Target, a HIT domain-containing protein from the Patescibacteria group: MENCIFCKIVKNQVHSLRVYEDEETIAFMELSPSAPGHVMVISKKHGKSIFDYEGKDLGVLMDTVSKVAKKQEKALNSDSITIGINHLEKKGVPHLHIHLIPRWENDKGGIIQSIVKNIPRQSREEIAEKIKKA

Starting binder, a nanobody (VHH): EVQLLESGGGEVQPGGSLRLSCAASGFTVSSYHVSWYRQAPGKQREWVSVILPSGKTDYAESVKGRFTISRDNAKNTLYLQMSSLRAEDTAVYYCARERKLFPVLIAESWGQGTLVTVKP

Backbone model:
Amino acid sequence: MENCIFCKIVKNQVHSLRVYEDEETIAFMELSPSAPGHVMVISKKHGKSIFDYEGKDLGVLMDTVSKVAKKQEKALNSDSITIGINHLEKKGVPHLHIHLIPRWENDKGGIIQSIVKNIPRQSREEIAEKIKKA
Amino acid sequence: EVQLLESGGGEVQPGGSLRLSCAASGFTVSSYHVSWYRQAPGKQREWVSVILPSGKTDYAESVKGRFTISRDNAKNTLYLQMSSLRAEDTAVYYCARERKLFPVLIAESWGQGTLVTVKP
């Protein structure tokens, strides 16, 4: 994609600090990291979200996530890693990227479920049925 | 007033060596990410190498082990030592000062370039 900045990284038209690369994926350092060793993993194929990839391509992507997470743990001796996607975000690069953020017990951060506080008023059973029928 | 002036290009045989220079004015080379890029005829410009303020360096895979970026802070000059040159290294080479344009670094100031031709 000509106007995608992550596609320009894939094509080596802009510099990235790469920590892993194979034929299908690349991992590179976040320019404004949330934590030491904050990395992004992307597919070399352009797609805006997980909806744009076939299952095999998503599998390859997650294999790279696993490999990179192991490298981060060994290199940094972190306590854990937060792995996440801001799915369909309005203010991000429109090329699927998975954040791998190393964590330490005292890093002042929270867990994924604490990002949002919107306590449901409907029963879990009602919502589950709606999701099943969708 | 930022100016970058590349020199040292020329014709060379395959396997040969050249050293490119980039004289900088209007900024201190050691205070910025500074890079070499190249553009072969009919191709888009591609990144070649970078040196960071810390002195750390990085290279495109196609030139790793053959090219060495360096700087002379006293002369405010960036260098690219090229060895084991191949026909595919034929290009106009540019030096550039990078700036942060989230989520990447982007070359914001360019020199006029110096032509390197690798001929049999």

The site comprised the target's helical residues I5, F6 and I9 and its loop residues N12 to L17, E30 to S32 and V93. Numbering is sequential along each chain rather than by an antibody scheme. All structures and outcomes were computed predictions, and no binding was measured. Each candidate was made from the baseline, the best design up to that point. The first baseline was the starting nanobody, which could not be placed reliably on the target.

## Candidate 1

Two mutations were made in the binder's CDR3, V to T at position 104 and L to F at position 105. Neither old residue had assignable contacts. The predicted interface was likely about equal to the baseline's. Placement remained uncertain, and neither mutation was kept.

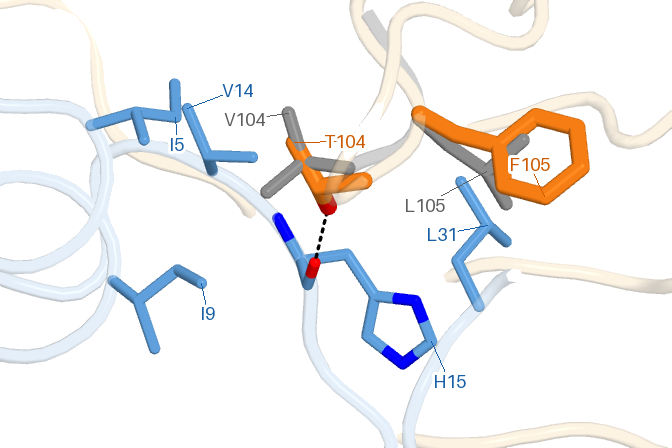
V to T at position 104 and L to F at position 105, with old side chains gray, new ones orange and target residues, including I5, I9 and L31, blue. Here and below, any dashes link polar atoms that lie close in one sampled model; the text counts only contacts that most of the models share.

## Candidate 2

The sole mutation was L to Y at position 105, where the leucine had no established partner. Predicted affinity turned out much higher, and this became the baseline. The binder now had a defined placement, with Y105 against target L31. The aromatic ring probably offered that leucine a broad surface to rest on.

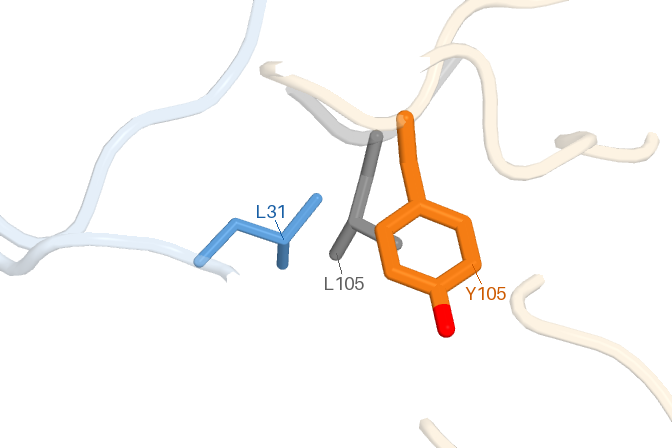
L to Y at position 105, with target L31.

## Candidate 3

P to V at position 103 was combined with Y to F at position 105. The proline had nestled against target I5, F6 and V93, and the tyrosine against L31. The modelled interaction lost much of its strength against the baseline.

Binder V103 kept only target F6, while F105 still met L31. Elsewhere, target S32 gained a hydrogen bond from binder K100 but lost contact with binder F102. Losing the proline's rigid ring, the tyrosine's hydroxyl or both could have been responsible.

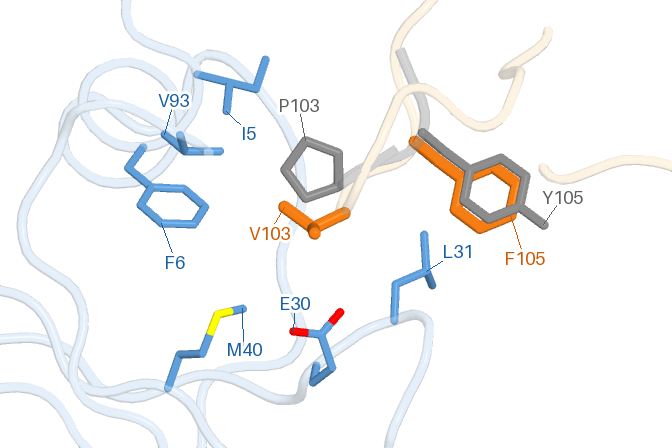
P to V at position 103 and Y to F at position 105, with target I5, F6, L31 and V93.

## Candidate 4

This candidate changed I to W at position 106, a CDR3 residue that had only grazed target V14. The predicted interface was likely worse than the baseline's. The tryptophan reached target I5 and K8, so added contact brought no benefit, perhaps because its bulk was awkward to accommodate.

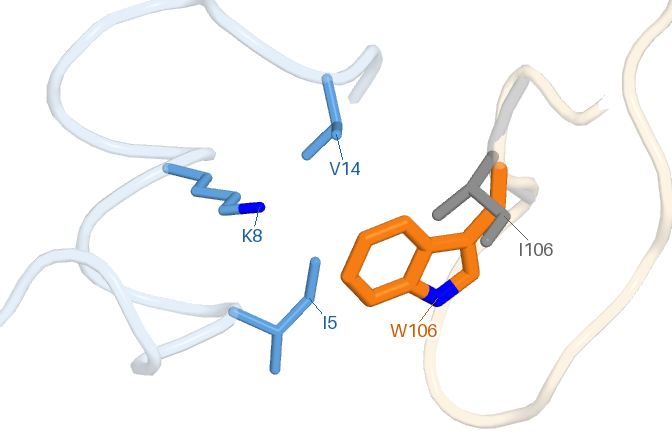
I to W at position 106, with target I5, K8 and V14.

## Candidate 5

P to T at position 103 and Y to H at position 105 replaced the binder's partners for target I5, F6, V93 and L31. Computed affinity came out far lower. No dependable placement remained. The more polar replacements may have suited this hydrophobic surface poorly, though their effects could not be separated.

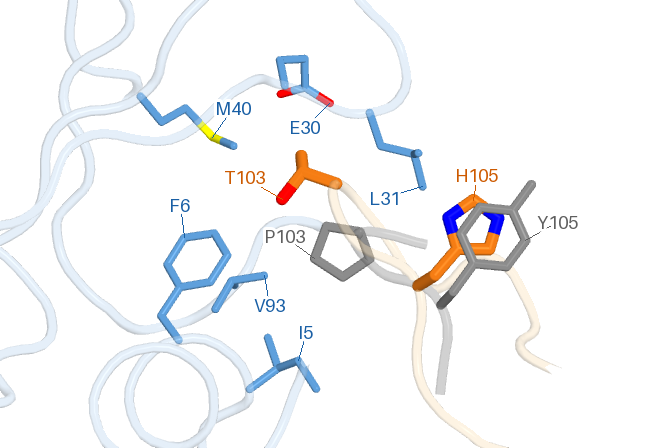
P to T at position 103 and Y to H at position 105, with target I5, F6, L31 and V93.

## Candidate 6

In CDR2, V to N at position 50 accompanied D to L at position 58. Both old residues had touched target H15, the aspartate also forming a hydrogen bond to it. The predicted interaction weakened sharply against the baseline. The binder's position became uncertain, possibly because two supports for that histidine changed together.

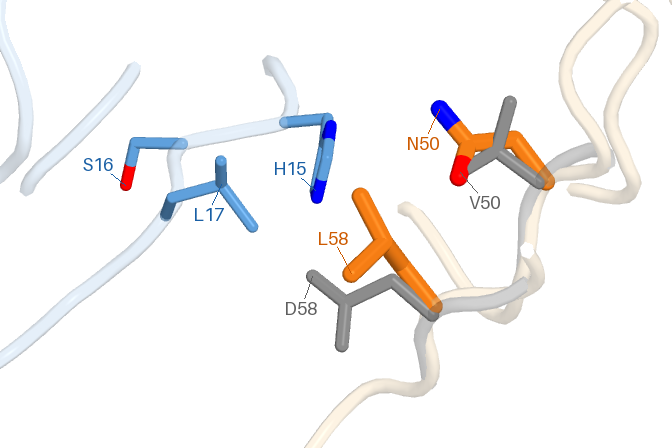
V to N at position 50 and D to L at position 58, laid onto the earlier design's pose, with target H15, S16 and L17.

## Candidate 7

D to L at position 58 was made alone, at the residue hydrogen-bonded to target H15. The modelled interface was likely far worse than the baseline's. This mutation was enough to unsettle the placement. Leucine resembles aspartate in shape but has no side-chain hydrogen bond acceptor, which suggested that the polar contact mattered.

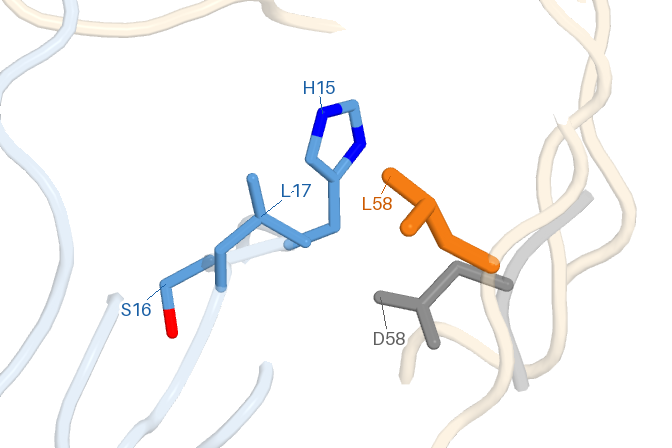
D to L at position 58, with target H15, S16 and L17.

## Candidate 8

CDR3 received K to L at position 100 and F to Y at position 102. The lysine had lain against target L31, and the phenylalanine against S32. Predicted affinity turned out higher, and both mutations entered the baseline.

Binder L100 only brushed target L31, whereas Y102 contacted target E30, L31 and S32 and formed a hydrogen bond to E30. A hydroxyl is a good partner for glutamate, although this comparison alone could not credit either mutation.

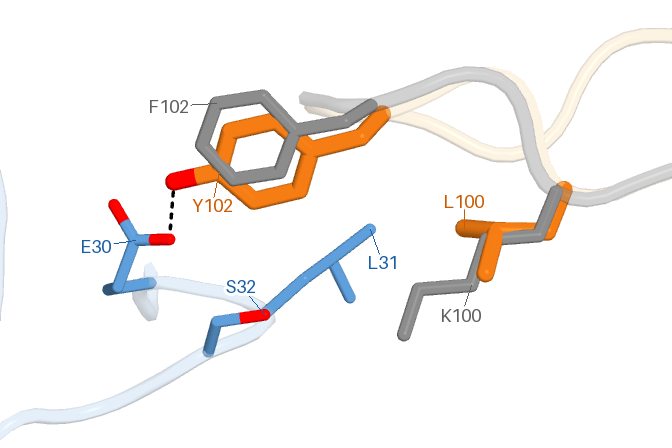
K to L at position 100 and F to Y at position 102, with target E30, L31 and S32.

## Candidate 9

V to Y at position 50 was paired with P to V at position 103. The old valine had touched target H15, and the proline I5, F6 and V93. The modelled interaction was far weaker than the baseline's. No trustworthy contacts remained to explain this; crowding by tyrosine and a change in CDR3 shape were both plausible.

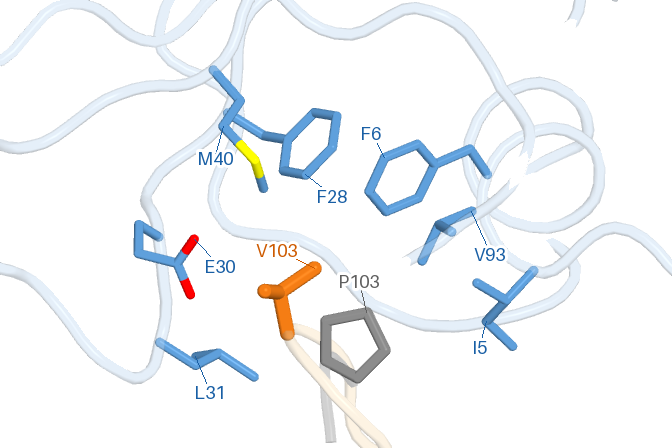
P to V at position 103, with target residues including I5, F6 and V93.

## Candidate 10

Here P to V at position 103 came with I to L at position 106. The proline had sat against target I5, F6 and V93, while the isoleucine skimmed I5 and V14. The predicted interface was likely much poorer than the baseline's, and the binder could not be reliably positioned. Proline loss was the stronger suspect, given the earlier candidates, but was not isolated.

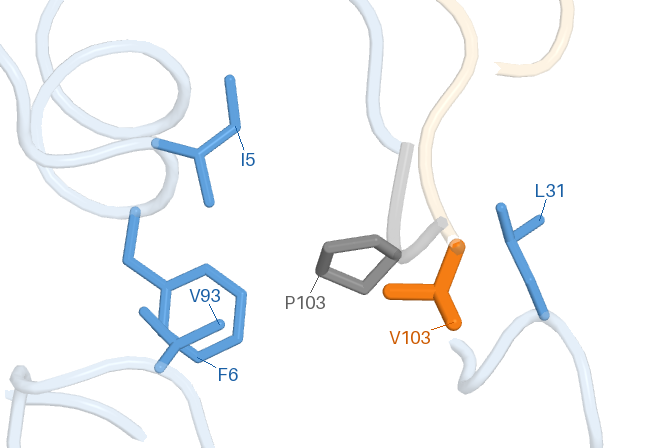
P to V at position 103, laid onto the earlier design's pose, with target I5, F6, L31 and V93.

## Candidate 11

Y to F at position 102 removed the hydroxyl from a residue that had touched target E30, L31 and S32 and hydrogen-bonded to E30. Computed affinity turned out far lower.

The phenylalanine retained only target S32. Binder P103 also lost target F6, while binder D58 gained contact with target L17. The hydroxyl therefore appeared important, probably by anchoring this part of CDR3 to the glutamate.

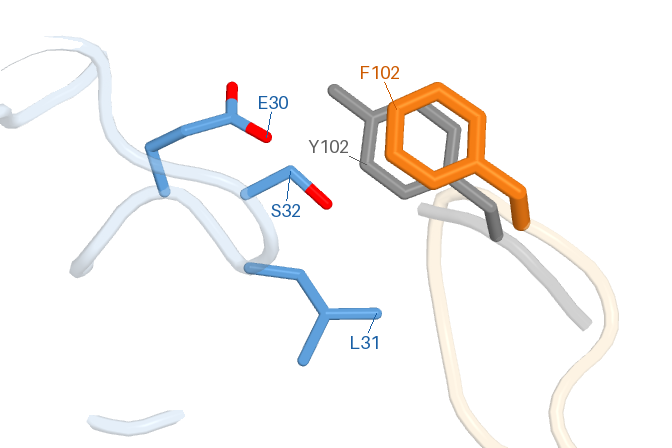
Y to F at position 102, with target E30, L31 and S32.

## Candidate 12

The mutations were V to I at position 50, which had contacted target H15, and I to V at position 106, which had lightly touched target I5 and V14. The predicted interaction kept roughly the strength of the baseline, which stayed in place. Contacts were unchanged, suggesting room for small differences between branched hydrophobic side chains.

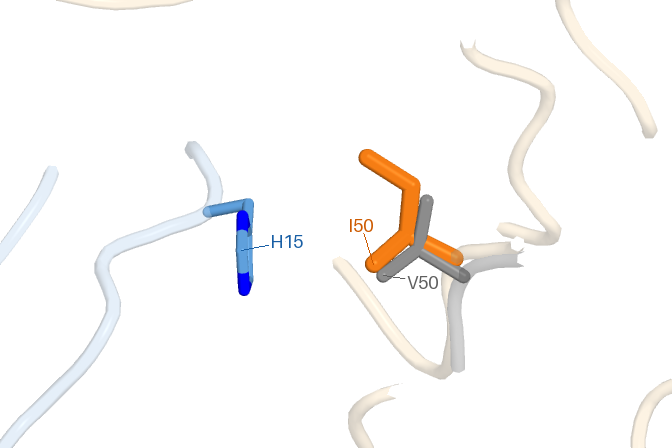
V to I at position 50, with target H15.

## Candidate 13

V to M at position 104 altered a residue resting on target I5 and I9. The modelled interface was likely worse than the baseline's. Methionine kept both partners and extended to target V14 and S16, so lost contacts were not the explanation. A long, flexible side chain may have cost more to hold in place than compact valine.

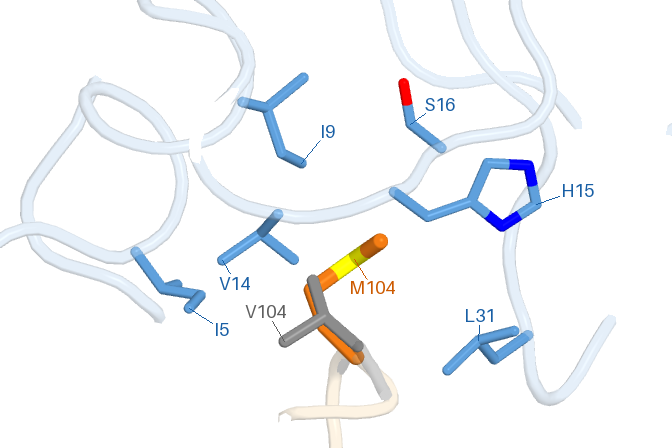
V to M at position 104, with target I5, I9, V14 and S16.

## Candidate 14

P to Q at position 103 and V to F at position 104 changed neighbours that together had covered target I5, F6, I9 and V93. Predicted affinity fell steeply. The placement was too uncertain to interpret, though either a polar glutamine or a bulky ring could have fitted this patch badly.

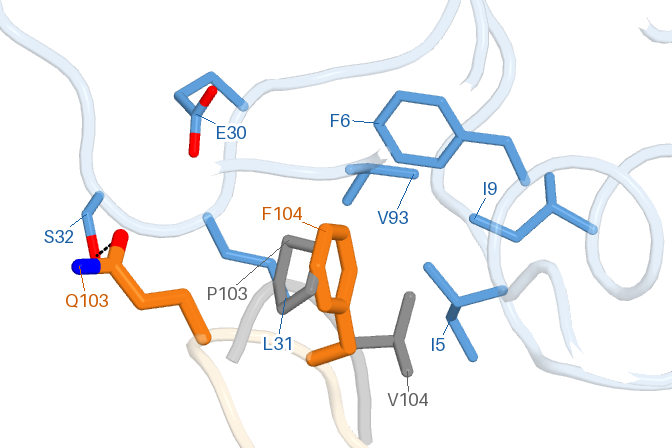
P to Q at position 103 and V to F at position 104, with target I5, F6, I9 and V93.

## Candidate 15

V to W at position 104 was joined by Y to M at position 105. The valine had met target I5 and I9, and the tyrosine L31. The modelled interaction lost a great deal of strength against the baseline, and no clear binding arrangement emerged. The tryptophan's size or the loss of the tyrosine may have been the cause.

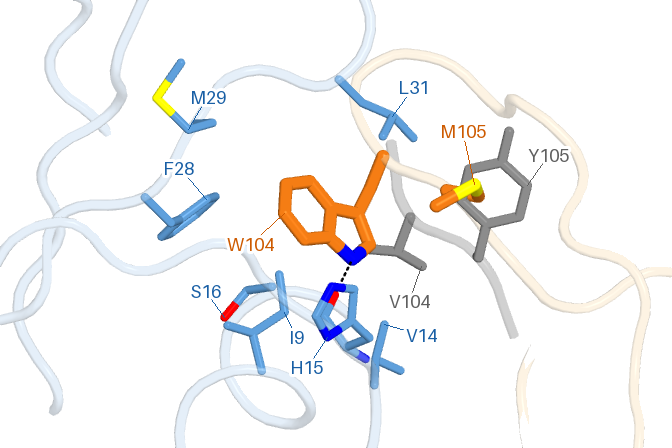
V to W at position 104 and Y to M at position 105, with target residues including I9, V14 and L31.

## Candidate 16

K to F at position 56, in CDR2, came with L to K at position 100. The old lysine had lacked a consistent target partner, and the leucine had just grazed target L31. The predicted interface was likely better than the baseline's, and both mutations were kept.

Binder F56 settled against target L17, and the restored K100 lay along target L31. The new hydrophobic pairing, the fuller contact from lysine's long chain or both may have helped.

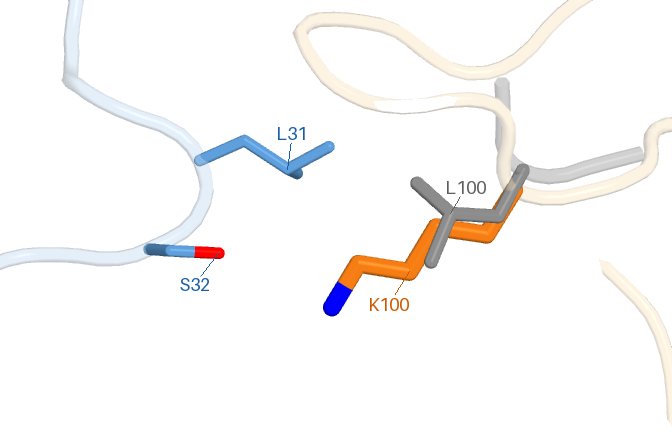
L to K at position 100, with target L31 and S32.

## The best design and what the predictions favored

Candidate 16 was the best overall, with far stronger predicted binding than the start: EVQLLESGGGEVQPGGSLRLSCAASGFTVSSYHVSWYRQAPGKQREWVSVILPSGFTDYAESVKGRFTISRDNAKNTLYLQMSSLRAEDTAVYYCARERKLYPVYIAESWGQGTLVTVKP

It differed from the start by K to F at position 56, F to Y at position 102 and L to Y at position 105.

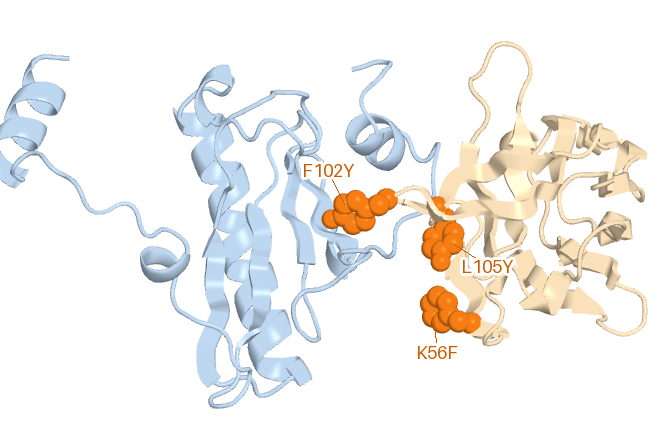
The whole final complex, with the target pale blue, the binder pale orange and side chains that differ from the start as orange spheres.

The predictions favored a CDR3 with two tyrosines, each supported by a single mutation: Y102 hydrogen-bonding to target E30, and Y105 resting on target L31. Between them, compact, nonpolar P103 and V104 covered target I5, F6, I9 and V93. Every candidate lacking the proline fared far worse, although each carried a second mutation.

Around target H15, the predictions favored a hydrogen bond acceptor, D58, and accepted valine or isoleucine at binder position 50. Framework W47, never varied, touched target N12 and H15 and made backbone hydrogen bonds with N12. Aromatic F56 and long-chained K100, facing target L17 and L31, were favored as a pair.

The binder changes to avoid, by these predictions, were removing the hydroxyl at 102, putting leucine in place of the aspartate at 58, replacing the proline at 103, and enlarging 104 or 106, even where that added contacts.